# Fitting a helical minibinder to glucosamine 6-phosphate N-acetyltransferase

The site on this glucosamine 6-phosphate N-acetyltransferase, from the plant order Poales, posed a problem of mixed chemistry. Its strands and loops presented leucines and valines among aspartates and glutamates, so a binder had to cover hydrophobic side chains without leaving the nearby acids cut off from water or a polar partner.

Target sequence: MTQTQACFADLATLGDNHYVGVIEDPVSGRILASGSVLIERKFIRGGCKVGHIEDVVVDKAARRIHLGQRIVDHLVHYAKTIGCYKVILDCKPDLRGFYKKCGFVESNVQMALYF

Starting binder, 71 residues: SLPATKFKFRDAIKKNLKDEDFKNIALMVLARLMVRIRKSGIVYTEKEIQKMFIKELEKELPKKEISKLFN

This is the structural model for those sequences.
């Protein structure tokens, strides 16, 4: 069953280069996926933009119908539309396969210093 | 601002809920609320948004879990 044909995506800017998307089941009103992209404007290369995907969440039941890829694709397409030359994210190691299916490649390692 | 409120509530979710399923539900509810508020065109205070968020969360999560978010 291709429940993705019955779902709809919604995306809104919250201001401050912050964009949020959701995918809902229009019949039940259940939230199936969500995510955000933050837009960083760099000062080198004439002010190029980089999109930062954060907080991708997919309902467990919806994972079998590829809604994770669909929400990420929506965020990536939005970032492209507004002129980002790349989109980046950080993920747990076990999600590498998932994001590779979305077209991402491994690039760098995140380092954190906590206070 | 609306992004600042979203980040504050997101941080509260990540810090105060331990169950991963409850975190994921709360993050999705927050995302939907942010989109709805932006599209309404209405500017709400953080306290008004918090009340809206709690009301939406009560549909999905036990009240005991929700009470952990805003101390």
């Amino acid at each position: 069953m291709t429940q993705t044909q019955a779902c709809f995506a919604d995306l809104a800017t919250l201001g401050d280069n912050h964009y949020v998307g959701v995918i809902e089941d229009p019949v039940s009103g259940r939230i199936l996926a969500s995510g955000s992209v933050l837009i960083e404007r760099k000062f080198i290369r004439g002010g190029c933009k980089v999109g930062h995907i954060e907080d991708v969440v997919v309902d467990k039941a919806a994972r079998r119908i590829h809604l994770g890829q669909r929400i990420v694709d929506h965020l990536v397409h939005y970032a492209k539309t507004i002129g980002c030359y790349k989109v980046i994210l950080d993920c747990k190691p076990d999600l590498r396969g998932f994001y590779k299916k979305c077209g991402f490649v491994e690039s760098n390692v995140q380092m954190a210093l906590y206070f | 601002s609306l992004p600042a409120t979203k980040f504050k509530f997101r941080d509260a979710i990540k810090k105060n809920l331990k169950d991963e399923d409850f975190k994921n539900i709360a993050l999705m509810v927050l995302a939907r609320l942010m989109v709805r508020i932006r599209k309404s065109g209405i500017v709400y205070t953080e306290k008004e948004i918090q009340k809206m968020f709690i009301k939406e969360l009560e549909k999905e999560l036990p009240k005991k879990e929700i009470s952990k978010l805003f101390n």

All structures and binding outcomes here were computed predictions, and none was measured in an experiment. Each variant was made from the best design so far, called the reference, and compared with it. Residues belong to the binder unless marked as the target's.

## The first helix and its neighbours over the target's strands

With Pro3 to Ser and Thr5 to Ile, predicted affinity increased, and the variant became the reference. Pro3 had rested against target Leu14, Gly15, Asp16 and His18. Serine kept most of that packing, hydrogen-bonded to target His18 and formed a backbone-to-backbone hydrogen bond with target Leu14, plausibly using the amide hydrogen that proline lacks. Ser1 also gained a hydrogen bond to target Asp16, and Lys6 reached target Val20. Position 5 made no lasting contact before or after, although its contribution could not be separated.

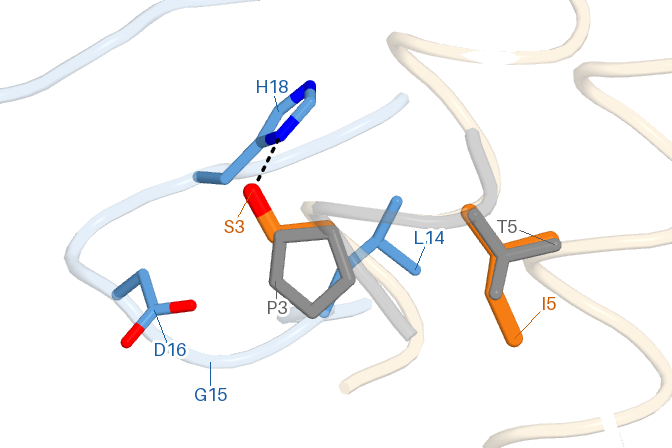
Pro3 to Ser and Thr5 to Ile with target Leu14, Gly15, Asp16 and His18, showing old side chains in gray, new ones in orange and target residues in blue. Dashes in these pictures mark polar contacts in a single prediction; some don't hold up in repeat predictions, and the text doesn't count them.

The variant carrying Ser3 to Asn and Phe7 to Tyr ranked far worse. Asparagine hydrogen-bonded to target Asp16 and His18 but lost the backbone bond to target Leu14. Tyrosine found a hydrogen bond with target Glu54 while giving up the phenylalanine's contact with target Leu38. The new polar contacts apparently did not repay those losses.

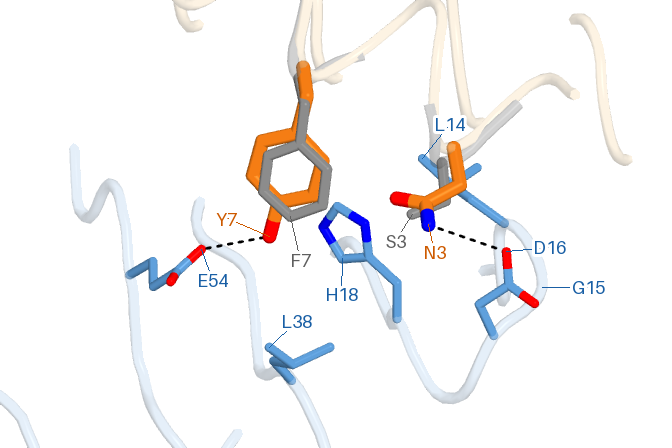
Ser3 to Asn and Phe7 to Tyr near target Leu14, Asp16, His18, Leu38 and Glu54.

Ser3 to Asp with Arg38 to Pro was predicted to destabilize the complex. Aspartate preserved serine's hydrogen bonds, but Pro38 only grazed target Ala12 and Thr13, where arginine had packed and bonded to the backbone. Proline may also have strained the second helix, and an acid near target Asp16 may have added repulsion.

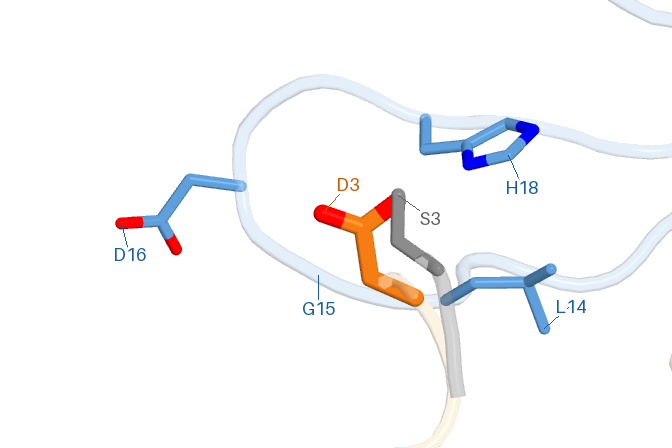
Ser3 to Asp beside target Leu14, Gly15, Asp16 and His18.

Predicted affinity decreased sharply with Arg10 to Tyr and Met34 to Ile. Arg10 had formed salt bridges with target Glu54 and Asp55, whereas tyrosine lay against target His18 and Val20. Isoleucine lost methionine's contact with target Leu14. The binder also shifted, parting Leu2 and the Ser3 backbone from that same leucine, so the disturbance spread well beyond the mutated positions.

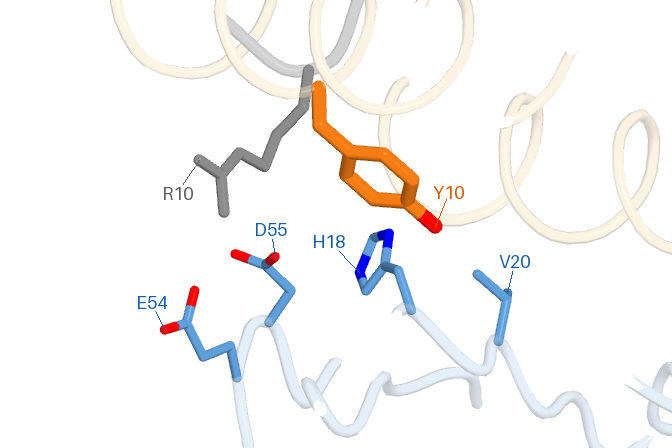
Arg10 to Tyr among target His18, Val20, Glu54 and Asp55.

Phe7 to His and Ala31 to Val were together predicted to be harmful. Locally both looked favorable: histidine kept the ring's packing and hydrogen-bonded to target Glu54, while valine settled against target Val20 and Ser34, which alanine had scarcely reached. However, Arg32 lost its hold on target Glu24 and the backbone of target Gly29. Extra bulk at position 31 may have displaced its neighbour.

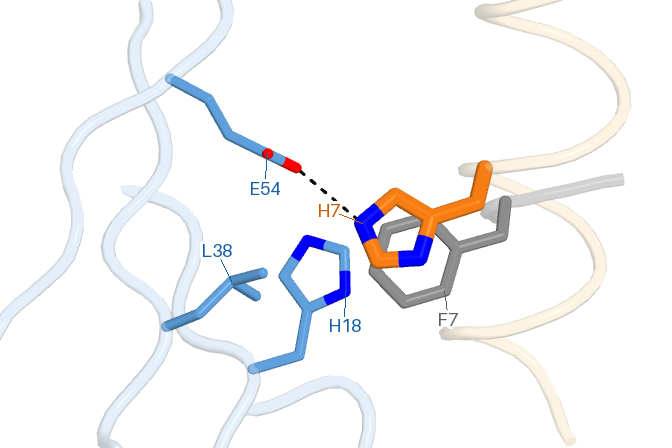
Phe7 to His with target His18, Leu38 and Glu54.

After Ser3 to Ala and Lys6 to Glu, the binder was predicted to bind worse. Alanine kept the backbone bond but had no hydroxyl to offer target His18. Glu6 did bond to that histidine, yet it lost lysine's salt bridge to target Asp55 and its contact with target Val20. A negative charge was probably also a poor match for this acidic region.

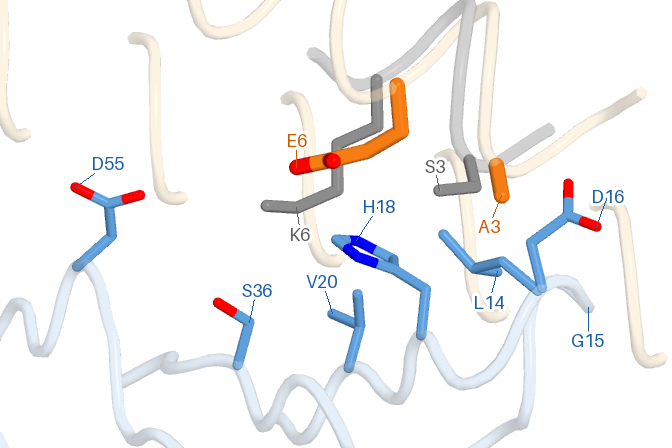
Ser3 to Ala and Lys6 to Glu near target Leu14, His18, Val20 and Asp55.

## Basic side chains facing the target's acids

Lys14 to Arg with Lys39 to Gln left predicted affinity about unchanged, and neither was carried forward. Arginine preserved the salt bridge to target Asp55, and glutamine replaced the salt bridge to target Asp10 with a hydrogen bond. A neutral polar partner seemed sufficient for the latter acid.

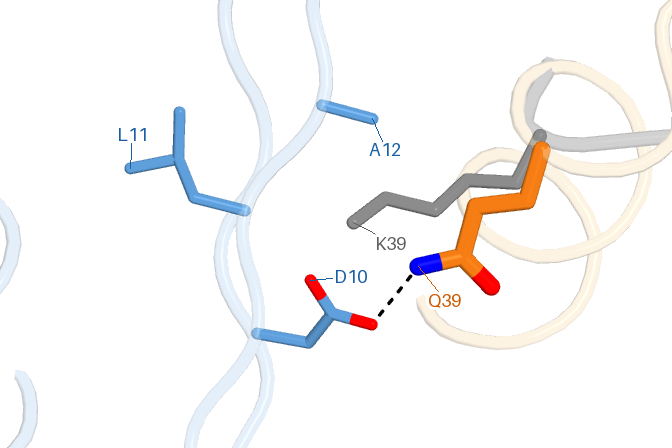
Lys39 to Gln beside target Asp10, Leu11 and Ala12.

Combining Ser3 to Tyr with Arg10 to Tyr decreased predicted affinity. Tyr3 retained the backbone bond but not the hydrogen bond to target His18. Tyr10 hydrogen-bonded to target Asp55 in place of arginine's salt bridges, while Phe7 lost its packing and Lys14 its salt bridge. As in the earlier Tyr10 variant, a neutral ring appeared to be a poor substitute for arginine.

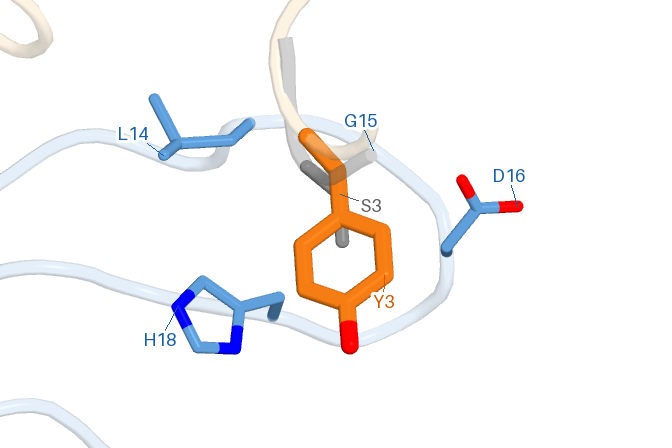
Ser3 to Tyr with target Leu14, Gly15, Asp16 and His18.

Arg10 to Lys together with Lys39 to Met ranked far worse. The binder could no longer be placed reliably, so there were no new contacts to interpret. Both original residues had formed salt bridges. Lysine keeps arginine's charge but lacks its broad, flat group of hydrogen-bond donors, and methionine cannot pair with target Asp10, so either could have contributed.

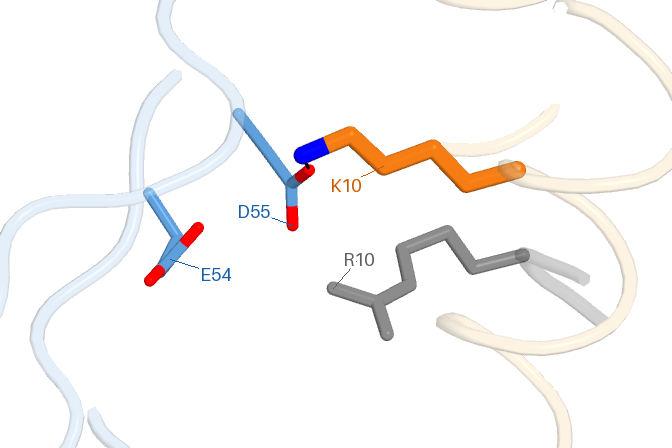
Arg10 to Lys with target Glu54 and Asp55.

## The rim of the interface

Phe22 to Asp and Asn24 to Asp were predicted to be harmless but brought no gain, so the reference stayed. Position 22 had no persistent contact in either form. Asp24 lay against target Val57 just as the similarly shaped asparagine had.

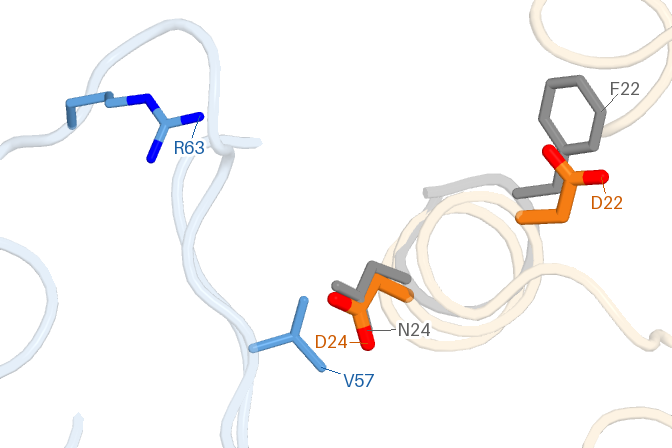
Asn24 to Asp and Phe22 to Asp with target Val57 and Arg63.

With Ser1 to Asn and Leu2 to Ser, the variant ranked about level with the reference and was set aside. Asn1 maintained the hydrogen bond to target Asp16, and Ser2 still touched target Leu14. A large hydrophobic side chain seemed unnecessary at position 2.

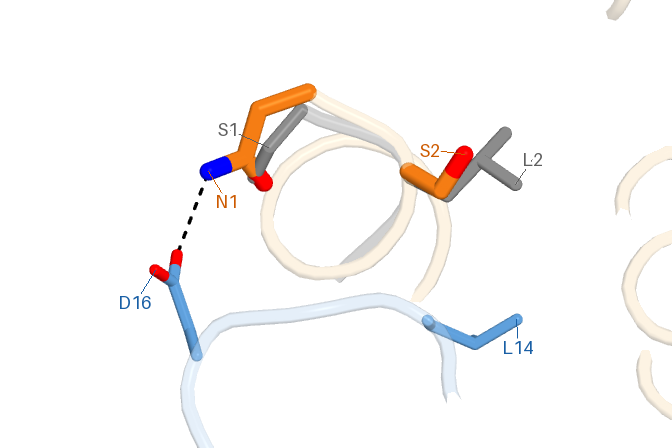
Ser1 to Asn and Leu2 to Ser beside target Leu14 and Asp16.

Lys14 to Leu plus Leu27 to Asn made no clear difference to predicted affinity and was not kept. The salt bridge from position 14 to target Asp55 disappeared, and position 27 drew back from target Val57. Neither contact appeared essential, perhaps because Arg10 and Met28 also served those target residues.

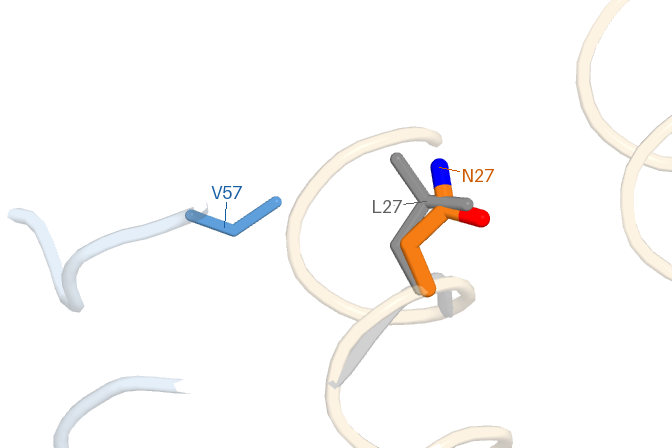
Leu27 to Asn next to target Val57.

Ser1 to Gly and Asp21 to Asn were predicted neither to stabilize nor to destabilize the complex, and the reference stood. The hydrogen bond to target Asp16 and the salt bridge to target Lys60 were both lost. Peripheral polar pairs often contribute little because water competes for them, which may have applied here.

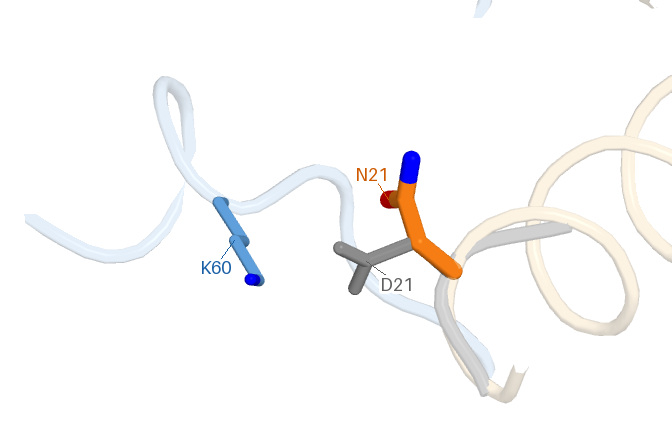
Asp21 to Asn next to target Lys60.

## The surface from target Leu14 to target Ile31

Leu27 to Gln with Arg32 to Gln was predicted to bind better and became the reference. Gln27 stayed against target Val57. Gln32 exchanged the salt bridge with target Glu24 for a hydrogen bond, retaining contact with target Ile31 and the bond to the backbone of target Gly29. Elsewhere, Met28 reached target Val58 and Lys39 bonded to the backbone of target Leu11. The second helix may have seated more closely, though neither mutation could be credited alone.

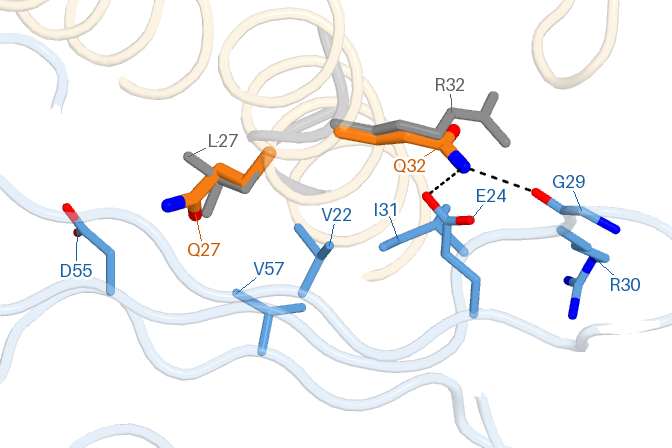
Arg32 to Gln and Leu27 to Gln among target Glu24, Gly29, Ile31 and Val57.

Leu2 to Tyr and Met34 to Arg were predicted to destabilize the complex severely. No trustworthy binding geometry emerged, leaving the cause uncertain. Both original side chains had touched target Leu14. Since position 2 had tolerated serine, a charge at position 34 beside that leucine was a plausible cause, although tyrosine's bulk could not be excluded.

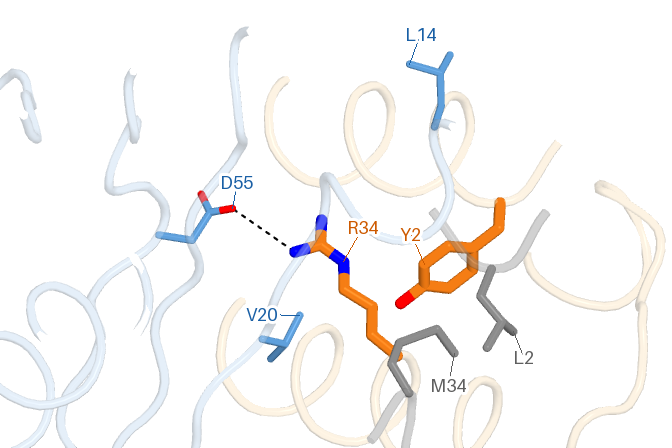
Met34 to Arg and Leu2 to Tyr with target Leu14, Val20 and Asp55.

Lys6 to Phe and Glu60 to Tyr increased predicted affinity, and both entered the reference. Phenylalanine covered target Leu14, His18 and Val20 as lysine had, without the salt bridge to target Asp55, which Lys14 also lost. On the third helix, Tyr60 lay against target Arg30 and Ile31, whereas glutamate had only brushed the arginine. Aromatic packing at one or both positions apparently outweighed the lost charge pairs.

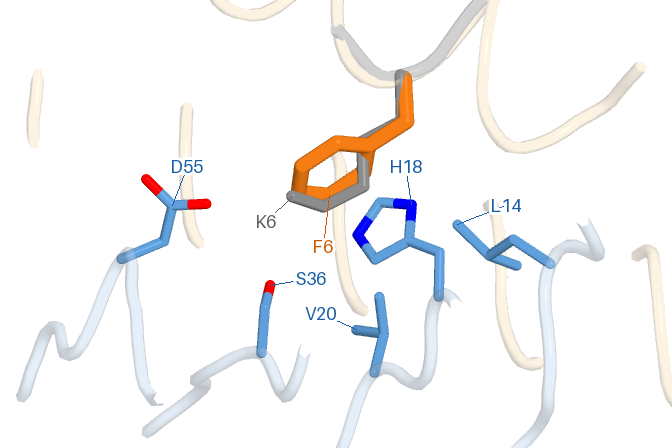
Lys6 to Phe among target Leu14, His18, Val20, Ser36 and Asp55.

Ser1 to Arg with Phe6 to Gln ranked worse. Arg1 lost the hydrogen bond to target Asp16, Gln6 did not reach target Val20, and Tyr60 slipped off target Ile31. Because the Gly1 variant had shed the same hydrogen bond without penalty, the reduced hydrophobic packing was the likelier explanation.

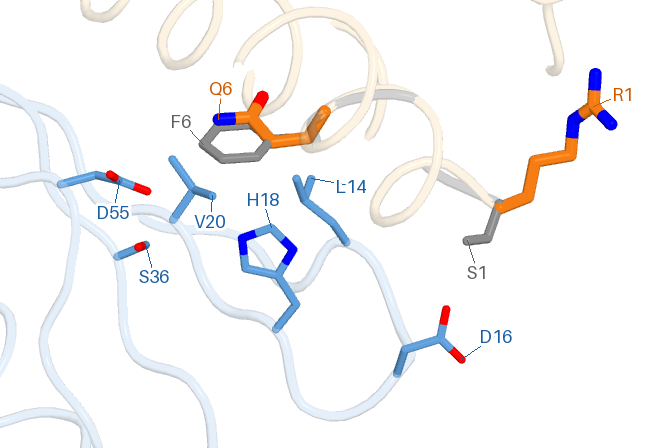
Phe6 to Gln and Ser1 to Arg near target Leu14, Asp16, His18 and Val20.

Ser1 to Tyr and Met28 to Thr produced a large decrease in predicted affinity. Methionine had spanned target Ile31, Ala33, Val57, Val58 and Asp59, but the short, branched threonine reached only target Ile31 and Val57. Gln32, Lys39 and Tyr60 each gave up a contact as well. Tyr1 hardly met target Asp16, but the earlier tolerance at position 1 pointed to the loss of methionine as the main cause.

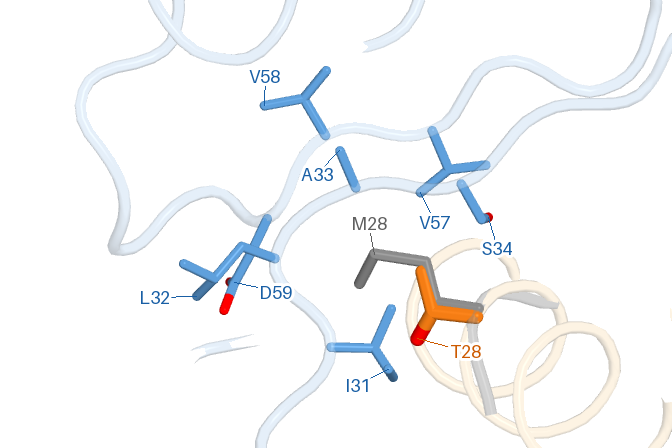
Met28 to Thr among target Ile31, Ala33, Val57, Val58 and Asp59.

## The whole interface

The best design carried Pro3 to Ser, Thr5 to Ile, Lys6 to Phe, Leu27 to Gln, Arg32 to Gln and Glu60 to Tyr. It ranked far better than the starting binder, and its interface was predicted with confidence.

Final sequence: SLSAIFFKFRDAIKKNLKDEDFKNIAQMVLAQLMVRIRKSGIVYTEKEIQKMFIKELEKYLPKKEISKLFN

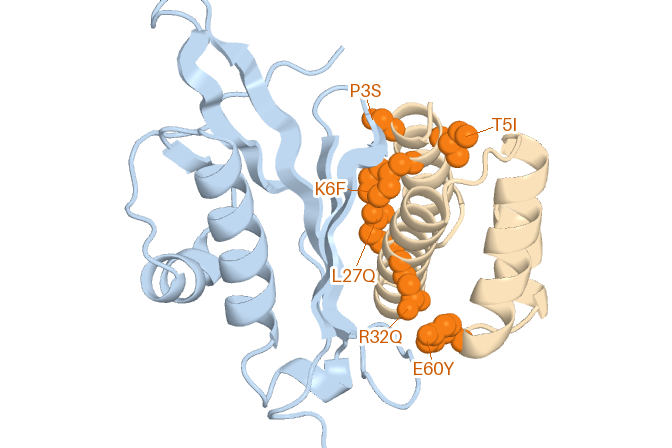
The final complex, with the target in pale blue, the binder in pale orange and the side chains that differ from the start as orange spheres.

Because mutations came in pairs, the preferences of single positions remained inferences. On the first helix, the predictions favored serine at position 3, bonding to both target His18 and the backbone of target Leu14. They also favored phenylalanines at positions 6 and 7, over target Val20, His18 and Leu38, and arginine at position 10, against target Glu54 and Asp55.

On the second helix, they favored long, flexible hydrophobic side chains: Met28 between target Ile31 and Val57, and Met34 on target Leu14. Glutamine suited positions 27 and 32, and a hydrogen-bond donor at position 39 suited target Asp10. Tyrosine at position 60 extended the interface over target Arg30 and Ile31. Positions 1, 2, 14, 21, 22 and 24 each accepted at least one substitution with little predicted effect.

The predictions argued against replacing Arg10 or either interface methionine, placing acids at positions 3 or 6, and putting proline at position 38. Variants that gained a side-chain hydrogen bond while surrendering established packing or backbone bonds tended to rank worse.